The target is a suppressor of fused domain protein from Capnocytophaga canimorsus.

Target sequence: MTPSTENIAYAQFLAKAIGINPRVFPYYDNHKINFIDILSIDDPFNTEIAFYSTIGLSDFPNKIAMNDNSMLNIPVELLMFGYKKYDKIGNILANVSACVLLLSL

Starting nanobody, numbered sequentially along the chain: QVQLVESGGGLVRTGGSLRLSCAASGSISSNNRWKWYRQAPGLQREWIATINTDGHTVYASSVEGRFTGSRENEETVYLYLNNLEPEDTAVYYCEVIVFDIFEPYWGQGTQVTVSS

Predicted structure:
């Protein structure tokens, strides 16, 4: 997965809107062929808390069945916040993102 | 303010090897990502490799198995070009994005020419 210009702009928007100290971490599949980026942004009022977001999940189909049997593609990014000492938050977002990709219905 | 300097390009015979390097002119944040691109005359710029903060590298299918990217440190990366063919002739560019500010920086490029 290669980040697009749009993904960079999304990350910049979040960093400006939410807080300080943005960091990007790749989270790989089991074979280290593919990765999804997880953006971490510290809460400026309590740096023990960070906001986490996927970057680029919206590049993949996320199709929702409509009542008329047509499919609607709704691109999404996933966000979460929590204490940084619970270091599995990025893994949770990456695992949920993998489920979205596998279920691409 | 940061400038990238590519080096290591040149003329090489088919089947030969080169090592390209890209170095930042100053200190940059360790949370960064480097990319290598190439552009042959009359063609669009082609992505070749991405070198992540942890040093892991992902390749375009056109070069996988022949090219190897690596990170020496926060400011310097390499691209090893092996089994070169005339179709690999291009100007090779590096890019770094520094995730503290999400600012991309580009190099001027280095020419690689592969002769028959």
């Amino acid at each position: 997965m290669t980040p697009s210009t749009e993904n960079i702009a999304y990350a910049q928007f979040l960093a400006k809107a939410i807080g300080i100290n943005p960091r990007v971490f790749p989270y790989y599949d089991n074979h280290k062929i593919n990765f999804i980026d997880i953006l971490s942004i510290d809460d400026p009022f309590n740096t023990e808390i960070a906001f986490y977001s996927t970057i680029g999940l919206s590049d993949f189909p996320n199709k929702i069945a409509m009542n008329d049997n047509s499919m609607l593609n709704i691109p999404v990014e996933l966000l979460m916040f929590g204490y940084k000492k619970y270091d599995k938050i990025g893994n949770i977002l990456a695992n949920v993102s993998a489920c979205v990709l596998l279920l691409s219905l | 303010q940061v400038q990238l300097v590519e080096s290591g390009g040149g003329l090489v015979r088919t089947g030969g090897s080169l090592r390209l390097s890209c170095a930042a002119s100053g200190s940059i944040s360790s949370n960064n990502r480097w990319k290598w691109y190439r552009q042959a005359p009359g063609l669009q710029r082609e992505w070749i490799a991405t070198i992540n903060t942890d040093g892991h590298t992902v390749y375009a299918s056109s070069v996988e198995g022949r090219f190897t990217g690596s990170r020496e440190n926060e400011e310097t990366v390499y691209l090893y070009l092996n089994n070169l063919e005339p179709e690999d002739t291009a100007v090779y560019y590096c890019e770094v994005i520094v995730f503290d500010i999400f600012e991309p920086y580009w190099g001027q490029g280095t020419q690689v020419t592969v002769s028959s």

Every structure and every statement about binding here comes from computation, not experiment.

The first mutant is D54G, in CDR2, and its predicted affinity is lower than that of the starting design. D54 lies against the target's Y28 and hydrogen-bonds to it. Glycine has no side chain to do either, and the complex can no longer be modelled reliably.

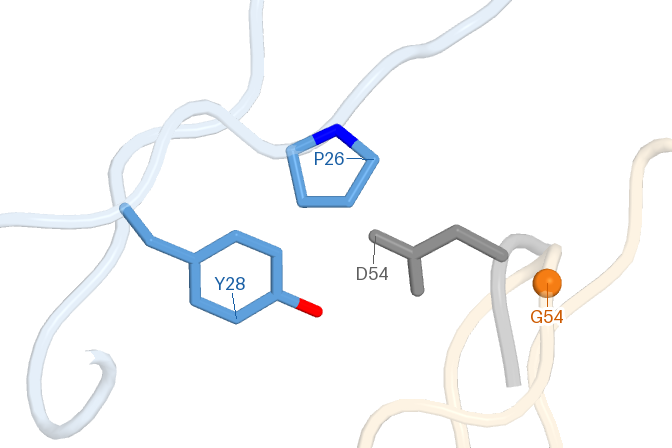
D54G near target P26 and Y28, with the old side chain in gray, the new one in orange and target residues in blue. In every panel, a dashed line is a polar contact in that particular model; a bond that most other predictions lack is treated as absent in the text.

N52D, also in CDR2, gives higher predicted affinity and becomes the best design so far. N52 touches target P26 and F35 and hydrogen-bonds to Y28. Aspartate keeps that bond and the P26 contact, and rests against Y28 instead of F35. Its carboxylate may be a better acceptor for the tyrosine hydroxyl. Other binder residues adjust: D54 lets go of target Y28, V58 moves against it, T53 meets P26, and Y37 hydrogen-bonds to target T2.

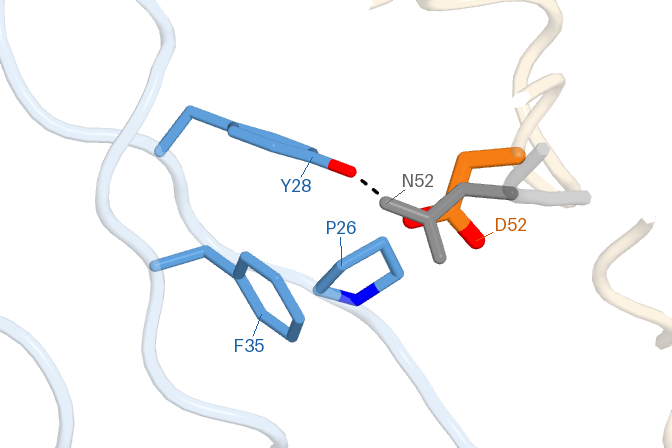
N52D with target P26, Y28 and F35.

With H56N, predicted affinity is lower. This CDR2 histidine lies against target Y28 and K32 and hydrogen-bonds to the K32 backbone. Asparagine keeps only the Y28 contact, probably because it is too short to span both residues.

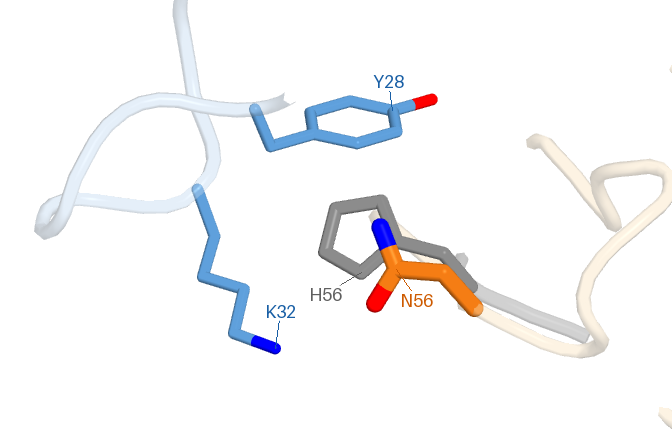
H56N beside target Y28 and K32.

For D52S, predicted affinity is far lower, and no dependable binding mode emerges. Serine can form hydrogen bonds, but it is shorter than aspartate and uncharged, so it may fail to reach target Y28 while also covering P26.

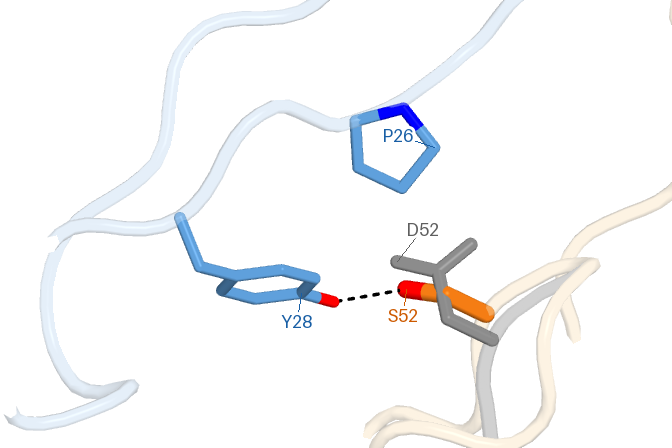
D52S with target P26 and Y28.

F99S, in CDR3, also leaves predicted affinity far lower. The phenylalanine rests on V24, in a target strand, whereas the serine mutant has no well-defined placement. A small polar side chain presumably leaves this hydrophobic spot uncovered.

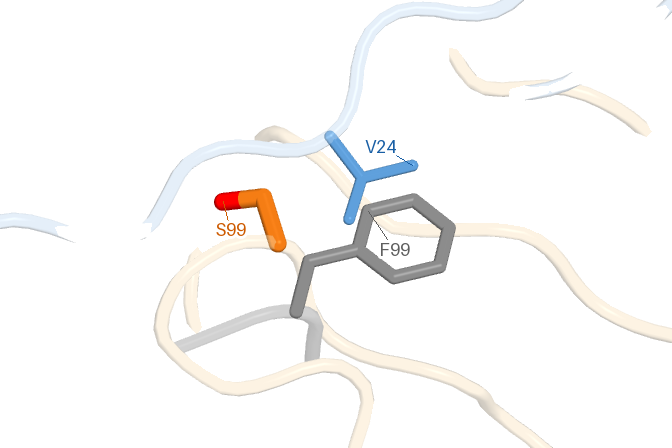
F99S next to target V24.

R33K keeps a positive charge in CDR1, and predicted affinity is much lower. R33 lies against target F35 and forms a salt bridge with target D37, but with lysine the modelled complex is uncertain. Charge alone seems insufficient: arginine's longer reach and flat guanidinium group may let it serve both the ring and the carboxylate.

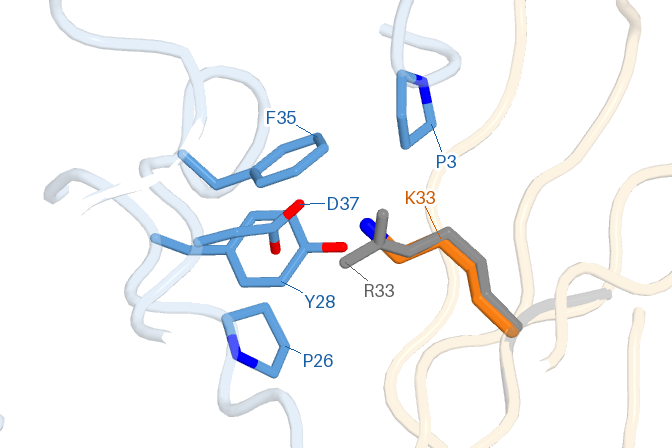
R33K laid onto the earlier design's pose, with target P3, P26, Y28, F35 and D37.

The double mutant N31Q+D100H has far lower predicted affinity and no reliable docking arrangement. N31, in CDR1, touches target R23 and hydrogen-bonds to the V24 backbone, while D100, in CDR3, only grazes target P22. Glutamine's extra length could misplace the amide, but the two mutations cannot be judged separately.

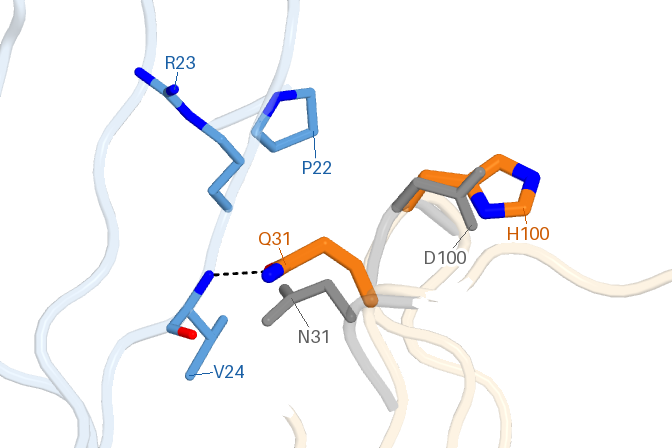
N31Q+D100H near target P22, R23 and V24.

Predicted affinity is lower for F99W. Tryptophan keeps phenylalanine's contact with target V24 and also reaches P3. Elsewhere, however, the binder's R33 leaves target F35, D52 no longer lies against Y28, and T53 leaves P26. The larger ring may nudge the other loops out of place.

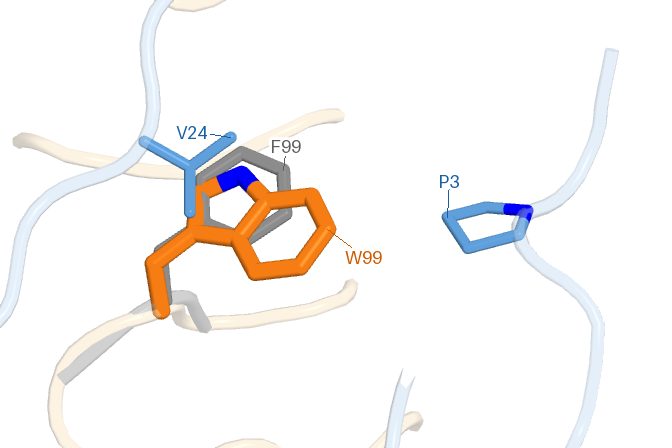
F99W with target P3 and V24.

D100R gives much lower predicted affinity, and the binder's position becomes uncertain. Aspartate's faint contact with target P22 does not explain so large a loss. The reversed charge or added bulk may be unwelcome here, so the change at position 100 could also have mattered in the earlier double mutant.

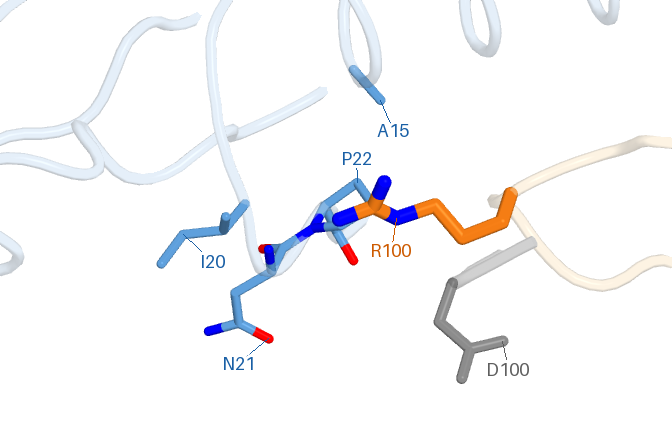
D100R laid onto the earlier design's pose, near target A15, I20, N21 and P22.

With F99L, predicted affinity is higher, and this mutation joins N52D in the best design so far. Leucine covers target V24, as phenylalanine did, and its neighbors shift. The binder's D100 settles against target P22, while F102 trades Q12 and P22 for P3 and N7. The hydrogen bond from binder Y37 to target T2 is lost. Taken with serine and tryptophan, leucine suggests that this position wants a hydrophobic side chain compact enough to let CDR3 settle.

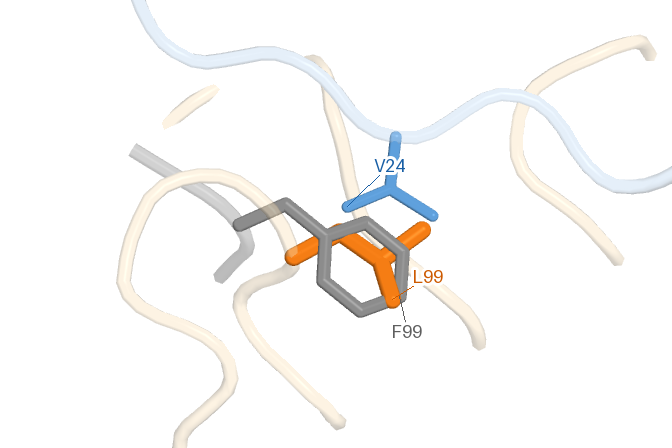
F99L next to target V24.

R33H makes predicted affinity far lower and yields no trustworthy complex. Histidine is shorter than arginine and mostly neutral, so it is unlikely to maintain the salt bridge to target D37, even if its ring could meet F35.

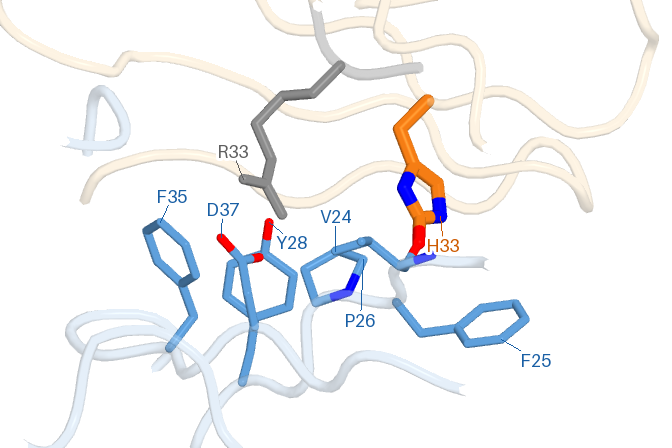
R33H with target V24, F25, P26, Y28, F35 and D37.

For S30A+R33K, both in CDR1, predicted affinity is again far lower, with the binding mode unresolved. S30 only brushes target R23, whereas R33 engages F35 and D37. R33K alone caused a large loss earlier and is probably enough to explain this one, so little is learned about alanine.

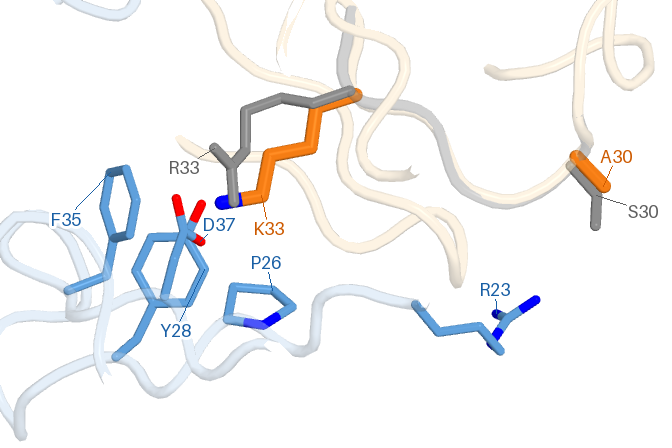
S30A+R33K laid onto the earlier design's pose, with target R23, P26, Y28, F35 and D37.

I101Q+F102Y, in CDR3, has higher predicted affinity, and both mutations are carried into the best design so far. Position 101 hydrogen-bonds to target Q12 through its backbone, which glutamine does just as isoleucine did. Tyrosine keeps the phenylalanine's contacts with target P3, N7, I8, A11, V24 and I55, and adds a hydrogen bond to D37. The binder's D100 loosens from target P22. A hydroxyl that finds a carboxylate beside a largely nonpolar patch is a plausible source of the gain, but neither mutation is tested alone.

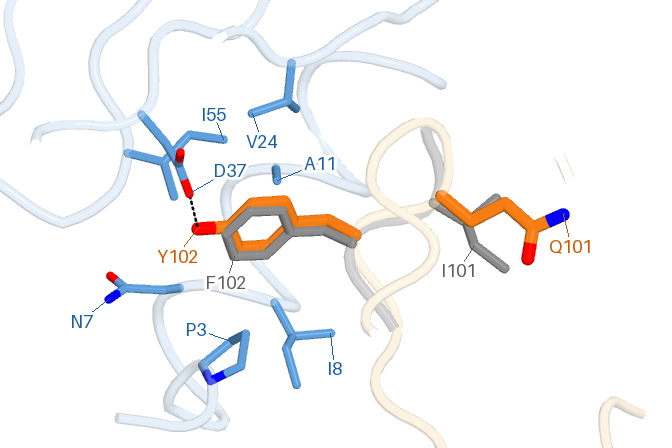
I101Q+F102Y with target P3, N7, I8, A11, V24, D37 and I55.

D54G, now made in this newer design, leaves predicted affinity about the same and is not kept. Here D54 only skims target P26 and Y28, and glycine makes no consistent contact. D54 gave up its hydrogen bond to target Y28 when N52D arrived, which probably explains why removing its side chain now costs so little. The effect of a mutation depends on the design around it.

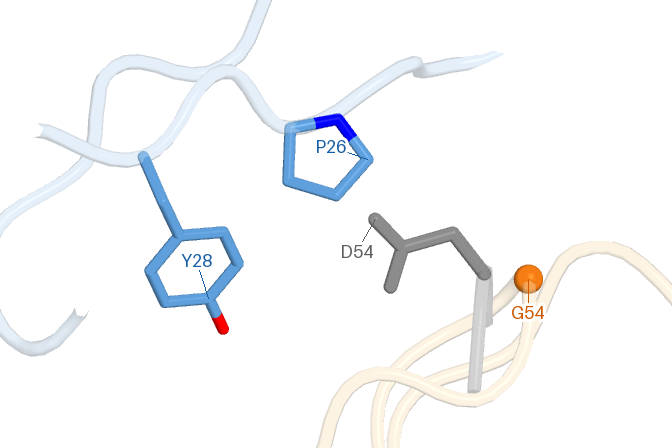
D54G in the newer design, near target P26 and Y28.

Predicted affinity is far lower with D52V, which cannot be placed on the target with any certainty. Valine might touch target P26 as aspartate does, but its branched, nonpolar side chain cannot hydrogen-bond to Y28.

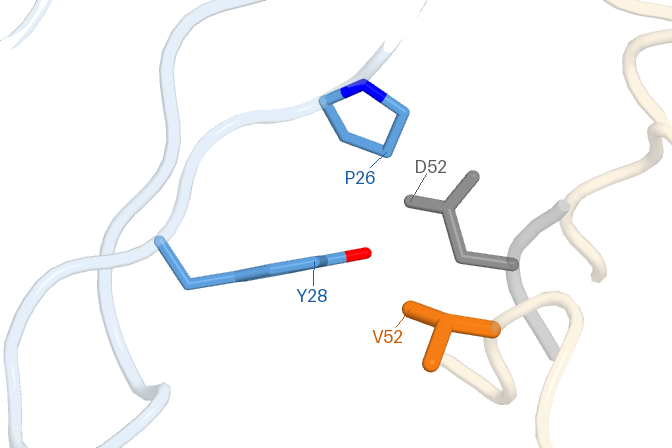
D52V with target P26 and Y28.

R33Y likewise gives much lower predicted affinity and no convincing complex. An aromatic ring could in principle suit target F35, but tyrosine has no positive charge for D37. Together with lysine and histidine, it points to a need for both arginine's shape and its charge.

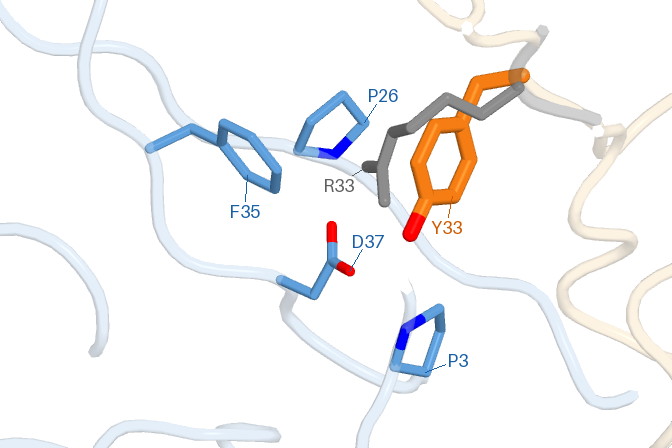
R33Y laid onto the earlier design's pose, with target P3, P26, F35 and D37.

The mutant D52F+Y102F has far lower predicted affinity, and its modelled placement is unreliable. It removes the groups that hydrogen-bond from position 52 to target Y28 and from position 102 to target D37. Earlier designs accommodate F102, which makes the bulky ring at 52 the likelier cause, though this pair does not separate them.

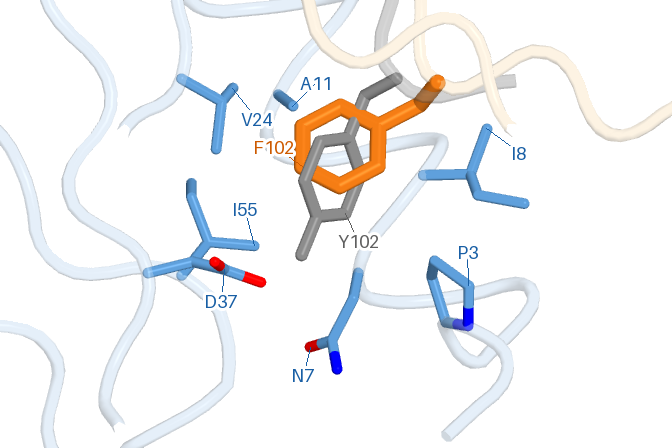
The Y102F mutation with target P3, N7, I8, A11, V24, D37 and I55.

With D52L, predicted affinity is much lower, and again no clear binding mode appears. Leucine resembles aspartate in shape but offers target Y28 no polar partner. Since asparagine is tolerated and serine is not, the position seems to need both the right length and the ability to hydrogen-bond.

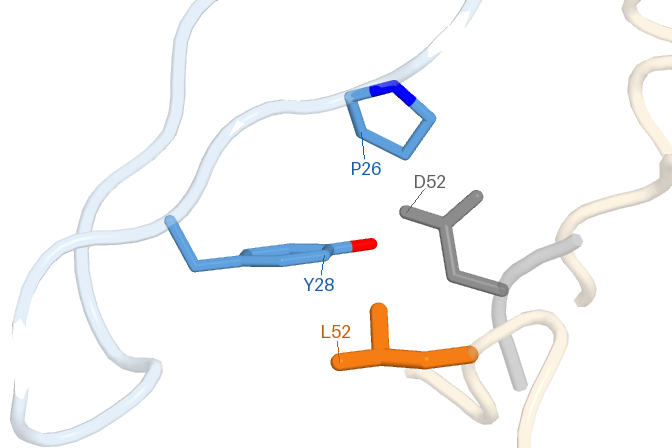
D52L with target P26 and Y28.

D54E gives far lower predicted affinity and an ill-defined complex. The marginal contacts of D54 with target P26 and Y28 do not account for this. Glycine is tolerated in the same design, so the longer acidic side chain may crowd the site or repel the binder's nearby D52.

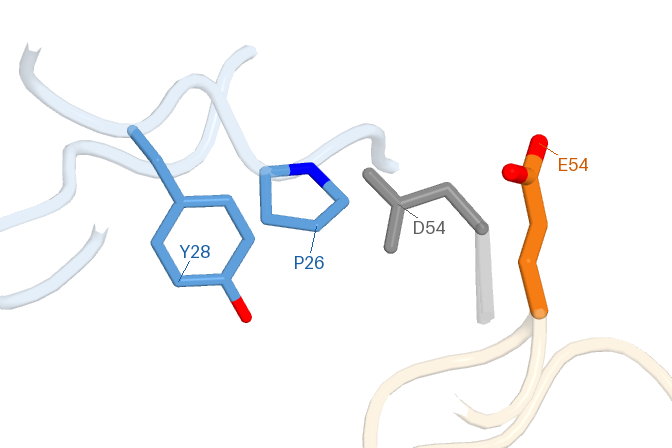
D54E near target P26 and Y28.

The best design overall carries N52D+F99L+I101Q+F102Y. Its predicted affinity is far higher than that of the starting nanobody, although the modelled interface is only moderately certain.

Final sequence: QVQLVESGGGLVRTGGSLRLSCAASGSISSNNRWKWYRQAPGLQREWIATIDTDGHTVYASSVEGRFTGSRENEETVYLYLNNLEPEDTAVYYCEVIVLDQYEPYWGQGTQVTVSS

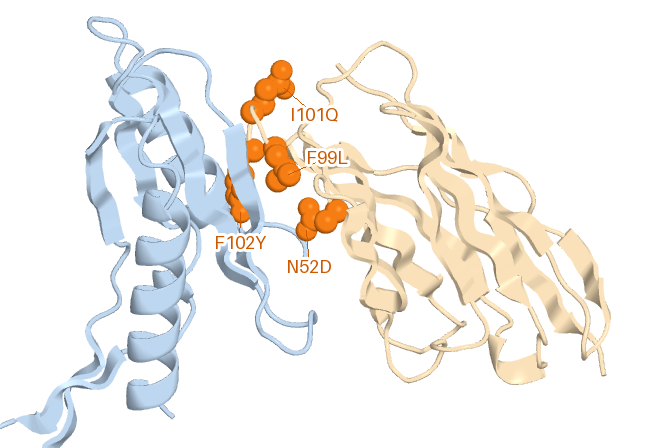
The whole final complex, with the target in pale blue, the binder in pale orange and the side chains that differ from the start as orange spheres.

Along the target's strands, the predictions favor precisely fitted polar side chains. They call for arginine at binder position 33, against target F35 and D37, and aspartate at 52, against P26 and Y28. Histidine at 56 is preferred to asparagine for spanning target Y28 and K32. N31, which hydrogen-bonds to the target's V24 backbone, is worth keeping, though it is never changed alone.

In CDR3, they favor a medium-sized hydrophobic residue at 99, over target V24, and an aromatic ring at 102, between the target's N7–A11 helical stretch and V24. The best design has tyrosine there, reaching target D37, alongside Q101, whose backbone bonds to target Q12.

The predictions argue against replacing R33, even with lysine, against serine or nonpolar residues at 52, and against a small polar or oversized residue at 99. They also discourage glutamate at 54 and arginine at 100, showing that positions with little target contact can still be sensitive to a longer side chain.